The starting design was a 63-residue minibinder with three helices, the second and third of which lay against a largely helical surface of its target, an alphaproteobacterial 5-formyltetrahydrofolate cyclo-ligase.

Target sequence: MSEAAAKASLRSLLAQRRSALDPAWRKQASLRLAEQASGLPAPRHGGVVAGYLPIGEEIDPWPLIGVLTGAQCPVAAPVVVGKGRPLEFRILREGEPLEAGVMGTRHPAAGAPVVEPDFLIVPLLGFDRQGYRLGYGGGFYDRTLARLRRQRAIVAAGVAFDEQEVDSLPRGAHDERLDWIVTPTRLLAMSDM

Starting binder: MRELSEETFERFERYVEKYPNYLKFTARHMGVKNPTEEEKKELFRALAEVLERLAEKEEEKER

Structure prediction before any mutation:
């Protein structure tokens, strides 16, 4: 089976696995995720922390981000700006409208300031214990992490339900490794690989 | 269920000031643009529980 076919099969399996989770548990899981905050490195004071605006059945990262940032970090959300391009990040402001984006996403409006985060909370469909993730197939976070890592030290933390773990993901040459994986029950530091 | 003590209420006000991104973005991104008083109380109880568990983890590290 080719790498692409193996990834497509896993995406289908993992999407179904996540869809089977109890909706009430999904809410609790987001709070349990936040309880892992003390084990993560602290974001740089005044540094931008990027979250994502959850769609569908994605785990909600915002309780974790809220606790992690306190009152000391601006927050930003990703914007898809073109196929094959890294993500852009725009400051997320209270009360300001969100715009519909590609693939069912929502993002801050074009007038919001564009920023470069140094701490990113990364969505995923699956992960393994080597720190790799399976995304939705666009390669956006791989390109984004590669670009940011060339420019600065960053923390990339994937967040997931425990049920999104697989034993081993098929890997491409350009797949970027996460620094951390956070679930409702575990905080996994990937630096020990 | 008992009402919040003055000590718990004072901790809530301090936590709201310390964690503005939690309350505002958690409510907004879960589709609650103008939370009712009951919804605010639920978010507060959840935050307090999370913060208490984080404090317990810090105490365990110090032993």
């Amino acid at each position: 089976m080719s790498e692409a076919a193996a990834k497509a099969s896993l995406r289908s399996l993992l999407a179904q696995r996540r869809s089977a989770l109890d909706p009430a548990w999904r809410k609790q899981a987001s709070l349990r995720l936040a309880e892992q905050a003390s084990g993560l490195p602290a974001p740089r004071h005044g540094g931008v922390v990027a979250g994502y605006l959850p769609i569908g059945e994605e785990i909600d990262p915002w309780p974790l981000i809220g606790v992690l940032t306190g009152a000391q970090c601006p927050v930003a959300a990703p914007v898809v700006v073109g196929k094959g391009r890294p993500l852009e990040f725009r400051i997320l402001r209270e009360g300001e409208p969100l715009e519909a984006g590609v693939m069912g996403t929502r993002h801050p409006a074009a007038g919001a300031p564009v920023v470069e985060p140094d701490f990113l909370i990364v969505p995923l469909l699956g992960f393994d214990r080597q720190g790799y993730r399976l995304g939705y197939g666009g390669g956006f976070y791989d390109r984004t992490l590669a670009r940011l890592r060339r420019q600065r030290a960053i923390v990339a933390a994937g967040v997931a339900f425990d049920e999104q773990e697989v034993d081993s993901l098929p890997r491409g040459a350009h797949d970027e490794r996460l620094d951390w994986i956070v679930t409702p029950t575990r905080l996994l530091a990937m630096s020990d690989m | 269920m008992r009402e919040l003590s003055e000590e718990t209420f004072e901790r809530f006000e301090r936590y709201v000031e310390k964690y503005p991104n939690y309350l505002k973005f958690t409510a907004r991104h879960m589709g609650v643009k103008n939370p009712t008083e009951e919804e605010k109380k639920e978010l507060f109880r959840a935050l307090a529980e999370v913060l208490e568990r984080l404090a317990e983890k810090e105490e365990e590290k110090e032993r």

From the binder's second helix, Tyr22 rested on target Pro63 and Gly66, Phe25 met target Trp62 and Val75, and Asn21 hydrogen-bonded to target Thr69. Salt bridges joined binder Lys24 to target Glu94 and, from the third helix, binder Arg53 to target Glu35. All structures and outcomes here were computed from models of the interface, not measured. Each trial was made on, and compared with, the best design so far, called the template.

Trial 1 changed glutamate 58 to isoleucine in the third helix, and predicted affinity was much higher. Neither side chain touched the target steadily, so direct contact did not explain the gain. Elsewhere, binder Asn21 gained a backbone hydrogen bond with target Gly70, and binder His29 and Lys61 settled against target Leu31 and Ser38, respectively. Some contacts lapsed, including the backbone bond from binder Lys18 to target Ala71, suggesting a shift in seating. This variant became the template.

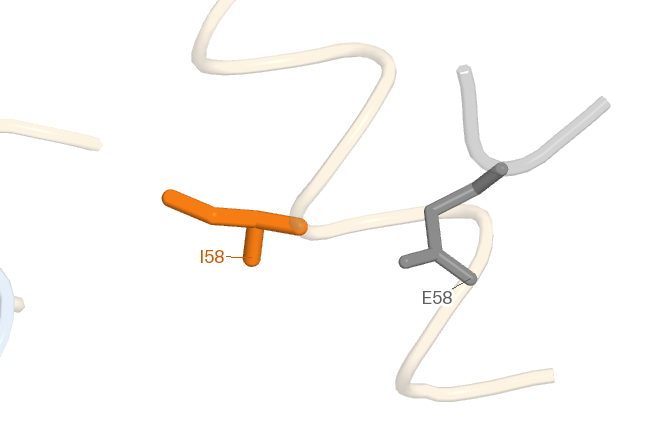
Glutamate 58 to isoleucine, with the old binder laid onto the new pose, the old side chain gray and the new orange; target residues, otherwise blue, are too distant to appear. Throughout, dashed lines are the polar contacts of just the one model drawn; only those that persist from model to model count as bonds in the text.

Trial 2 combined tyrosine 22 to valine with threonine 26 to lysine in the second helix, and predicted binding was sharply reduced. Tyr22 had covered target Pro63, Gly66 and Val67, while Thr26 had only grazed target Leu31 and Pro63. The variant could not be placed reliably. Losing a broad ring or adding charge beside nonpolar residues could each have been responsible.

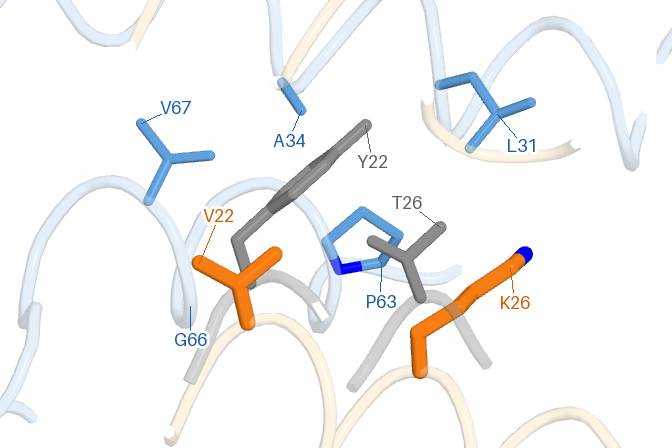
Tyrosine 22 to valine and threonine 26 to lysine, with target Leu31, Ala34, Pro63, Gly66 and Val67.

In trial 3, asparagine 21 to aspartate and lysine 61 to arginine were together strongly disfavored by the calculation. Asn21 had hydrogen-bonded to target Thr69 and Gly70, and Lys61 to the backbone of target Ser38. No dependable pose emerged. Aspartate lacks asparagine's hydrogen-bond donor, a plausible cause, though its effect was not isolated.

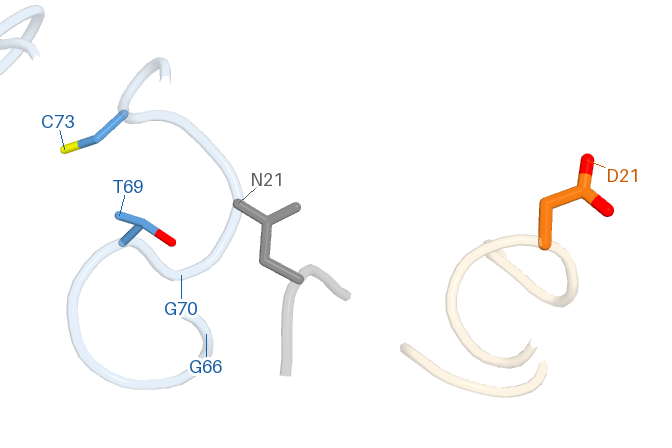
Asparagine 21 to aspartate, laid onto the earlier pose, with target Gly66, Thr69, Gly70 and Cys73.

Trial 4, tyrosine 19 to phenylalanine in the loop before the second helix, was predicted to impair binding severely. Tyr19 had lain against target Val67 and Gly70, and without its hydroxyl the binder's placement became uncertain. No hydrogen bond to the target accounted for this sensitivity.

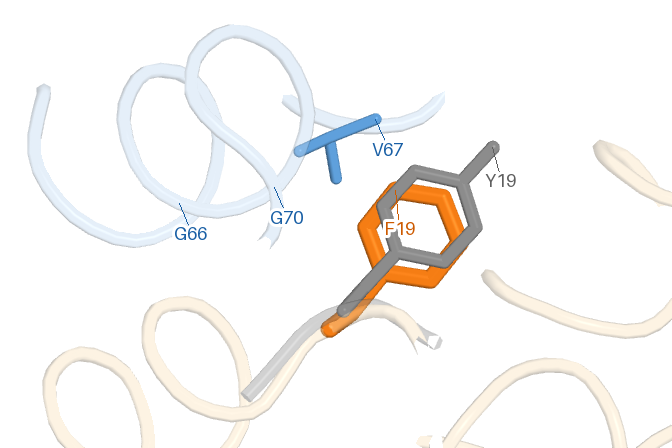
Tyrosine 19 to phenylalanine, beside target Gly66, Val67 and Gly70.

Trial 5 paired threonine 26 to tyrosine with leucine 54 to serine, and predicted affinity was far lower. Leu54, in the third helix, had made nonpolar contact with target Val67, which a small polar serine would probably forfeit. Tyrosine might also have crowded the spot where Thr26 skimmed the target. With no trustworthy pose, neither idea could be checked.

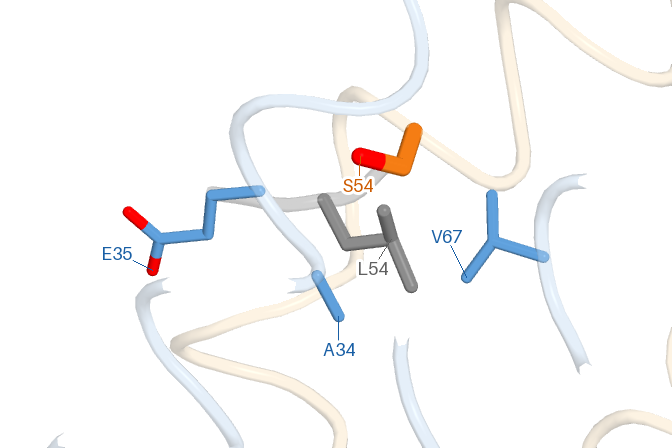
Leucine 54 to serine, with target Ala34, Glu35 and Val67.

Tyrosine 22 to arginine and methionine 30 to serine, in trial 6, greatly reduced predicted binding. The model found no convincing arrangement. A flexible, charged chain had replaced the ring over target Pro63, Gly66 and Val67, and the methionine that leaned on target Lys27 was gone. Either loss may have loosened the second helix's hold.

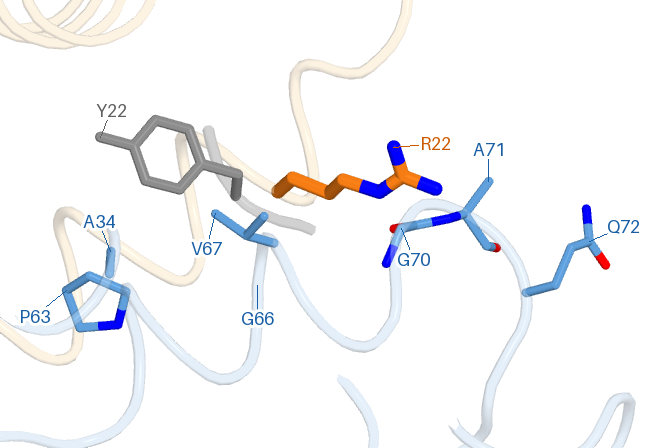
Tyrosine 22 to arginine, laid onto the earlier pose, with target residues including Pro63, Gly66 and Val67.

Trial 7 introduced phenylalanine 25 to aspartate and lysine 61 to leucine, a pair heavily disfavored by the calculation. Phe25 had occupied a hydrophobic patch formed by target Trp62, Ile65, Gly66 and Val75, probably a poor home for a carboxylate. Leucine also could not reproduce the lysine's hydrogen bond to target Ser38. The binder's position was left unresolved.

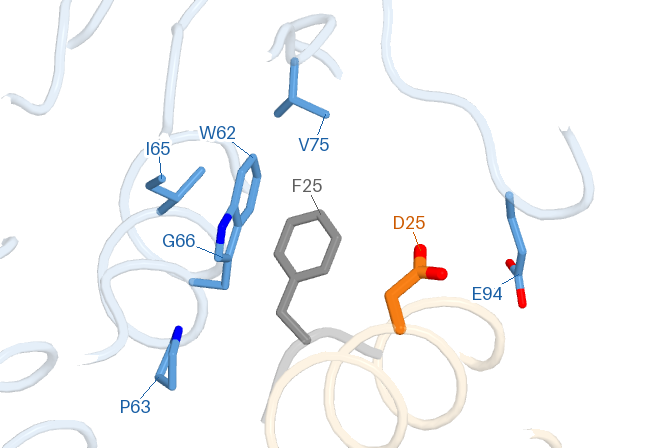
Phenylalanine 25 to aspartate, laid onto the earlier pose, with target residues including Trp62, Ile65, Gly66 and Val75.

Trial 8 joined tyrosine 19 to phenylalanine with lysine 61 to asparagine, and predicted affinity was much lower. Here Phe19 kept the contacts with target Val67 and Gly70. The shorter Asn61 lost target Ser38, although binder Lys57 gained a hydrogen bond to the backbone of target Glu35. Since Phe19 alone had fared badly, the drop could not be pinned on Asn61.

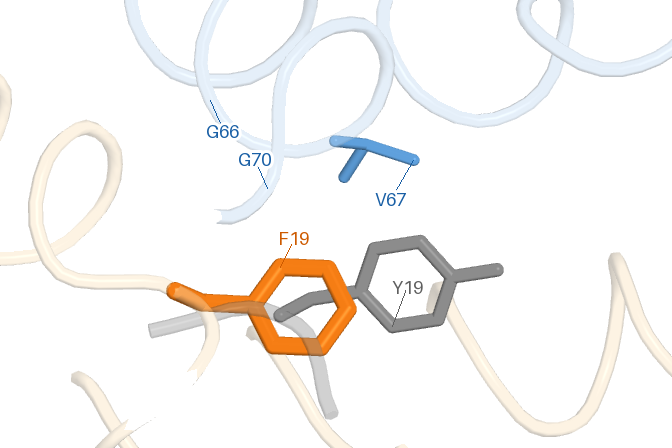
Tyrosine 19 to phenylalanine, with target Gly66, Val67 and Gly70.

In trial 9, phenylalanine 25 to tyrosine with alanine 55 to valine was predicted to improve binding. Tyr25 stayed on target Trp62, Ile65 and Gly66 but left Val75, while binder Val55 made no lasting contact. Along the third helix, Val50, Leu54 and Lys57 all engaged target Glu35, as binder Tyr19 and Leu54 released target Val67. That rearrangement may have helped, but neither substitution could be credited alone. Both entered the template.

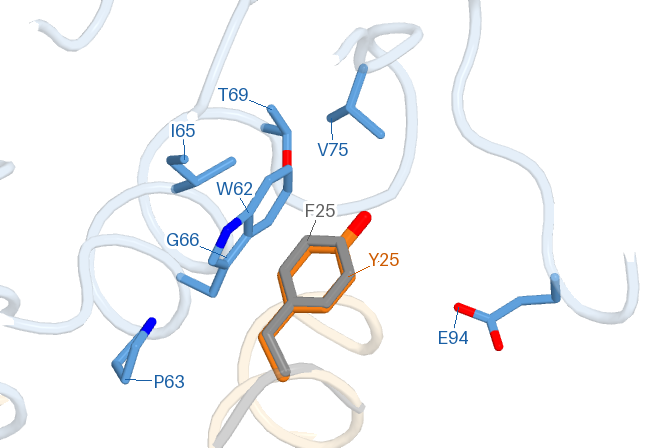
Phenylalanine 25 to tyrosine, with target residues including Trp62, Ile65, Gly66 and Val75.

Trial 10 changed proline 20 to valine, and predicted binding was greatly reduced. Pro20 had sat against target Ala71 at the start of the second helix, and the variant had no reliable placement. Proline's rigidity may have positioned the neighboring interface residues.

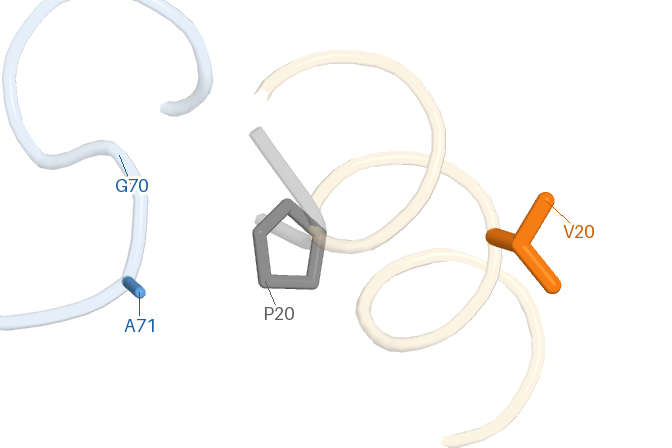
Proline 20 to valine, laid onto the earlier pose, with target Gly70 and Ala71.

With arginine 28 to glutamine in the second helix, trial 11 gave lower predicted affinity. Arg28 had formed a salt bridge with target Glu94, whereas the shorter, neutral glutamine found no steady partner. The lost charge pair was the likely cost, even though binder Tyr19 regained target Val67.

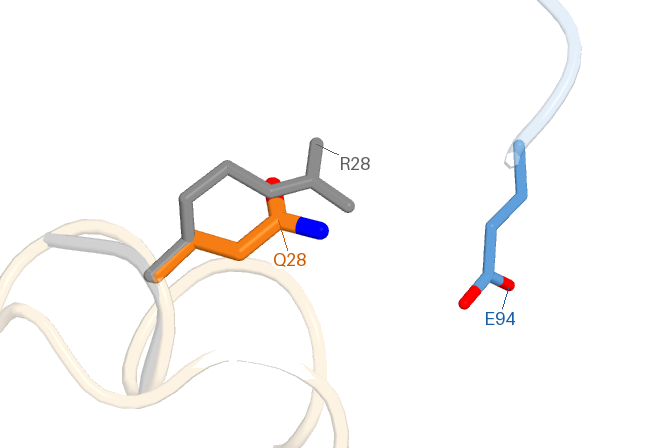
Arginine 28 to glutamine, with target Glu94.

Trial 12, valine 50 to glutamate plus arginine 53 to phenylalanine, was strongly disfavored by the calculation. Val50 had nestled against target Leu31 and Glu35. Glu50 instead hydrogen-bonded to target Gln28 and paired with target Arg32, but brought negative charge near target Glu35. Phe53 still touched that glutamate but could not keep the salt bridge. Poorer electrostatics there may have outweighed the new bonds.

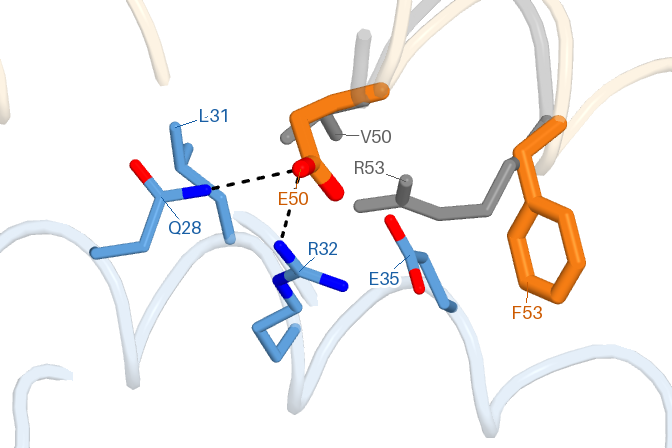
Valine 50 to glutamate and arginine 53 to phenylalanine, with target Gln28, Leu31, Arg32 and Glu35.

Trial 13 made the substitutions lysine 18 to histidine and leucine 54 to alanine, and predicted affinity was far lower. Lys18, in the first helix, had only brushed target Gly70 and Ala71, while Leu54 had pressed on target Glu35. Lost leucine bulk was a reasonable suspect, but the paired change and an uncertain pose left the cause open.

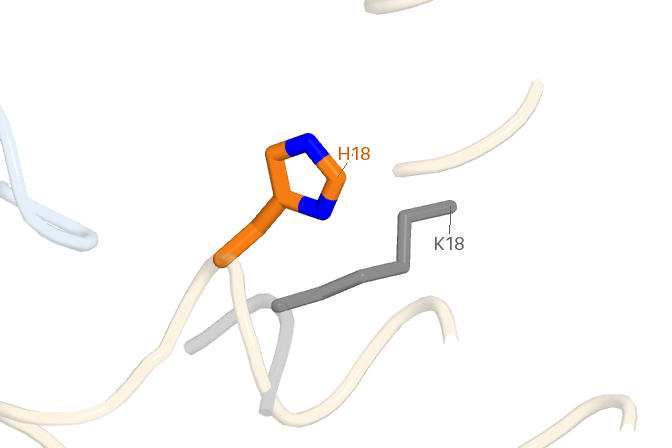
Lysine 18 to histidine, with no target residue near enough to draw.

Tyrosine 19 to tryptophan, in trial 14, was predicted to impair binding greatly. Tyr19 had rested on target Gly70, and the larger ring yielded no credible pose. Together with the phenylalanine result, this suggested a need for tyrosine's particular shape and polarity.

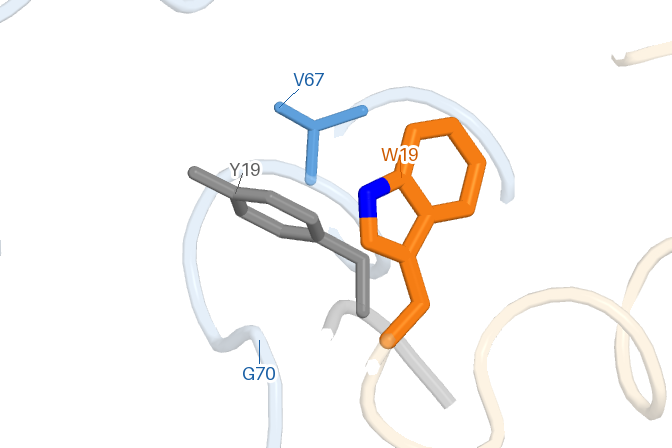
Tyrosine 19 to tryptophan, laid onto the earlier pose, with target Val67 and Gly70.

Trial 15 combined tyrosine 15 to phenylalanine in the first helix with glutamate 49 to aspartate in the third, and predicted binding was improved. Tyr15 had just reached target Val67, while Glu49 and both new residues lacked steady contacts. Binder Tyr19 and Leu54 regained target Val67, and Leu54 added target Ala34, although other contacts lapsed, including binder Leu47 on target Leu31. The benefit appeared indirect and could not be assigned to either substitution. Both were kept.

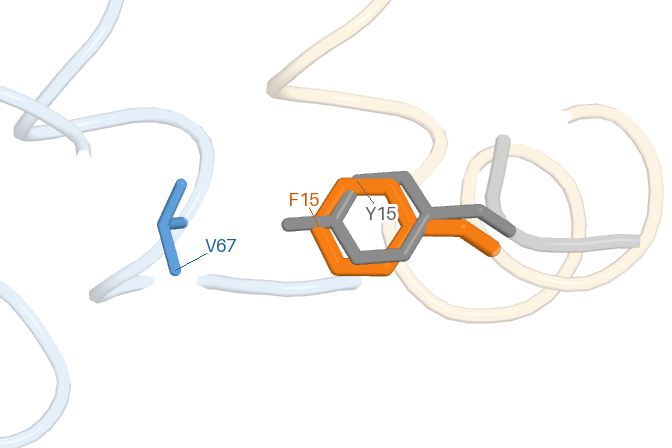
Tyrosine 15 to phenylalanine, with target Val67.

The trial 15 design was the best overall, with much higher predicted affinity than the start and a confidently modelled interface. It carried Phe15, Tyr25, Asp49, Val55 and Ile58, the last now lying against target Ser38.

Final binder: MRELSEETFERFERFVEKYPNYLKYTARHMGVKNPTEEEKKELFRALADVLERLVEKIEEKER

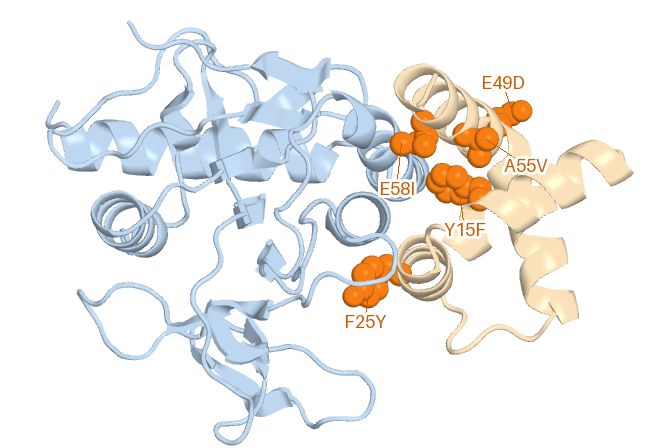
The whole final complex, with the target pale blue, the binder pale orange and side chains that differ from the start as orange spheres.

The predictions favored a binder anchored by its second helix and the preceding loop. Tyr19, Pro20 and the hydrogen-bonding Asn21 fitted the target stretch from Val67 to Ala71, while aromatic rings at binder positions 22 and 25 covered the surface around target Trp62, Pro63 and Gly66. A positive side chain at binder position 28 suited target Glu94, and binder His29 hydrogen-bonded to target Asp60. On the third helix, the favored designs kept nonpolar Val50 and Leu54, Arg53 opposite target Glu35, and Lys61 reaching target Ser38, though the evidence there came from paired substitutions. Every gain involved a position with little direct contact, so such sites merited exploring. The calculations argued against replacing binder Tyr19 or Pro20 or neutralizing Arg28 and, less directly, against shrinking Leu54, putting small or charged residues at the aromatic positions, or bringing negative charge near target Glu35.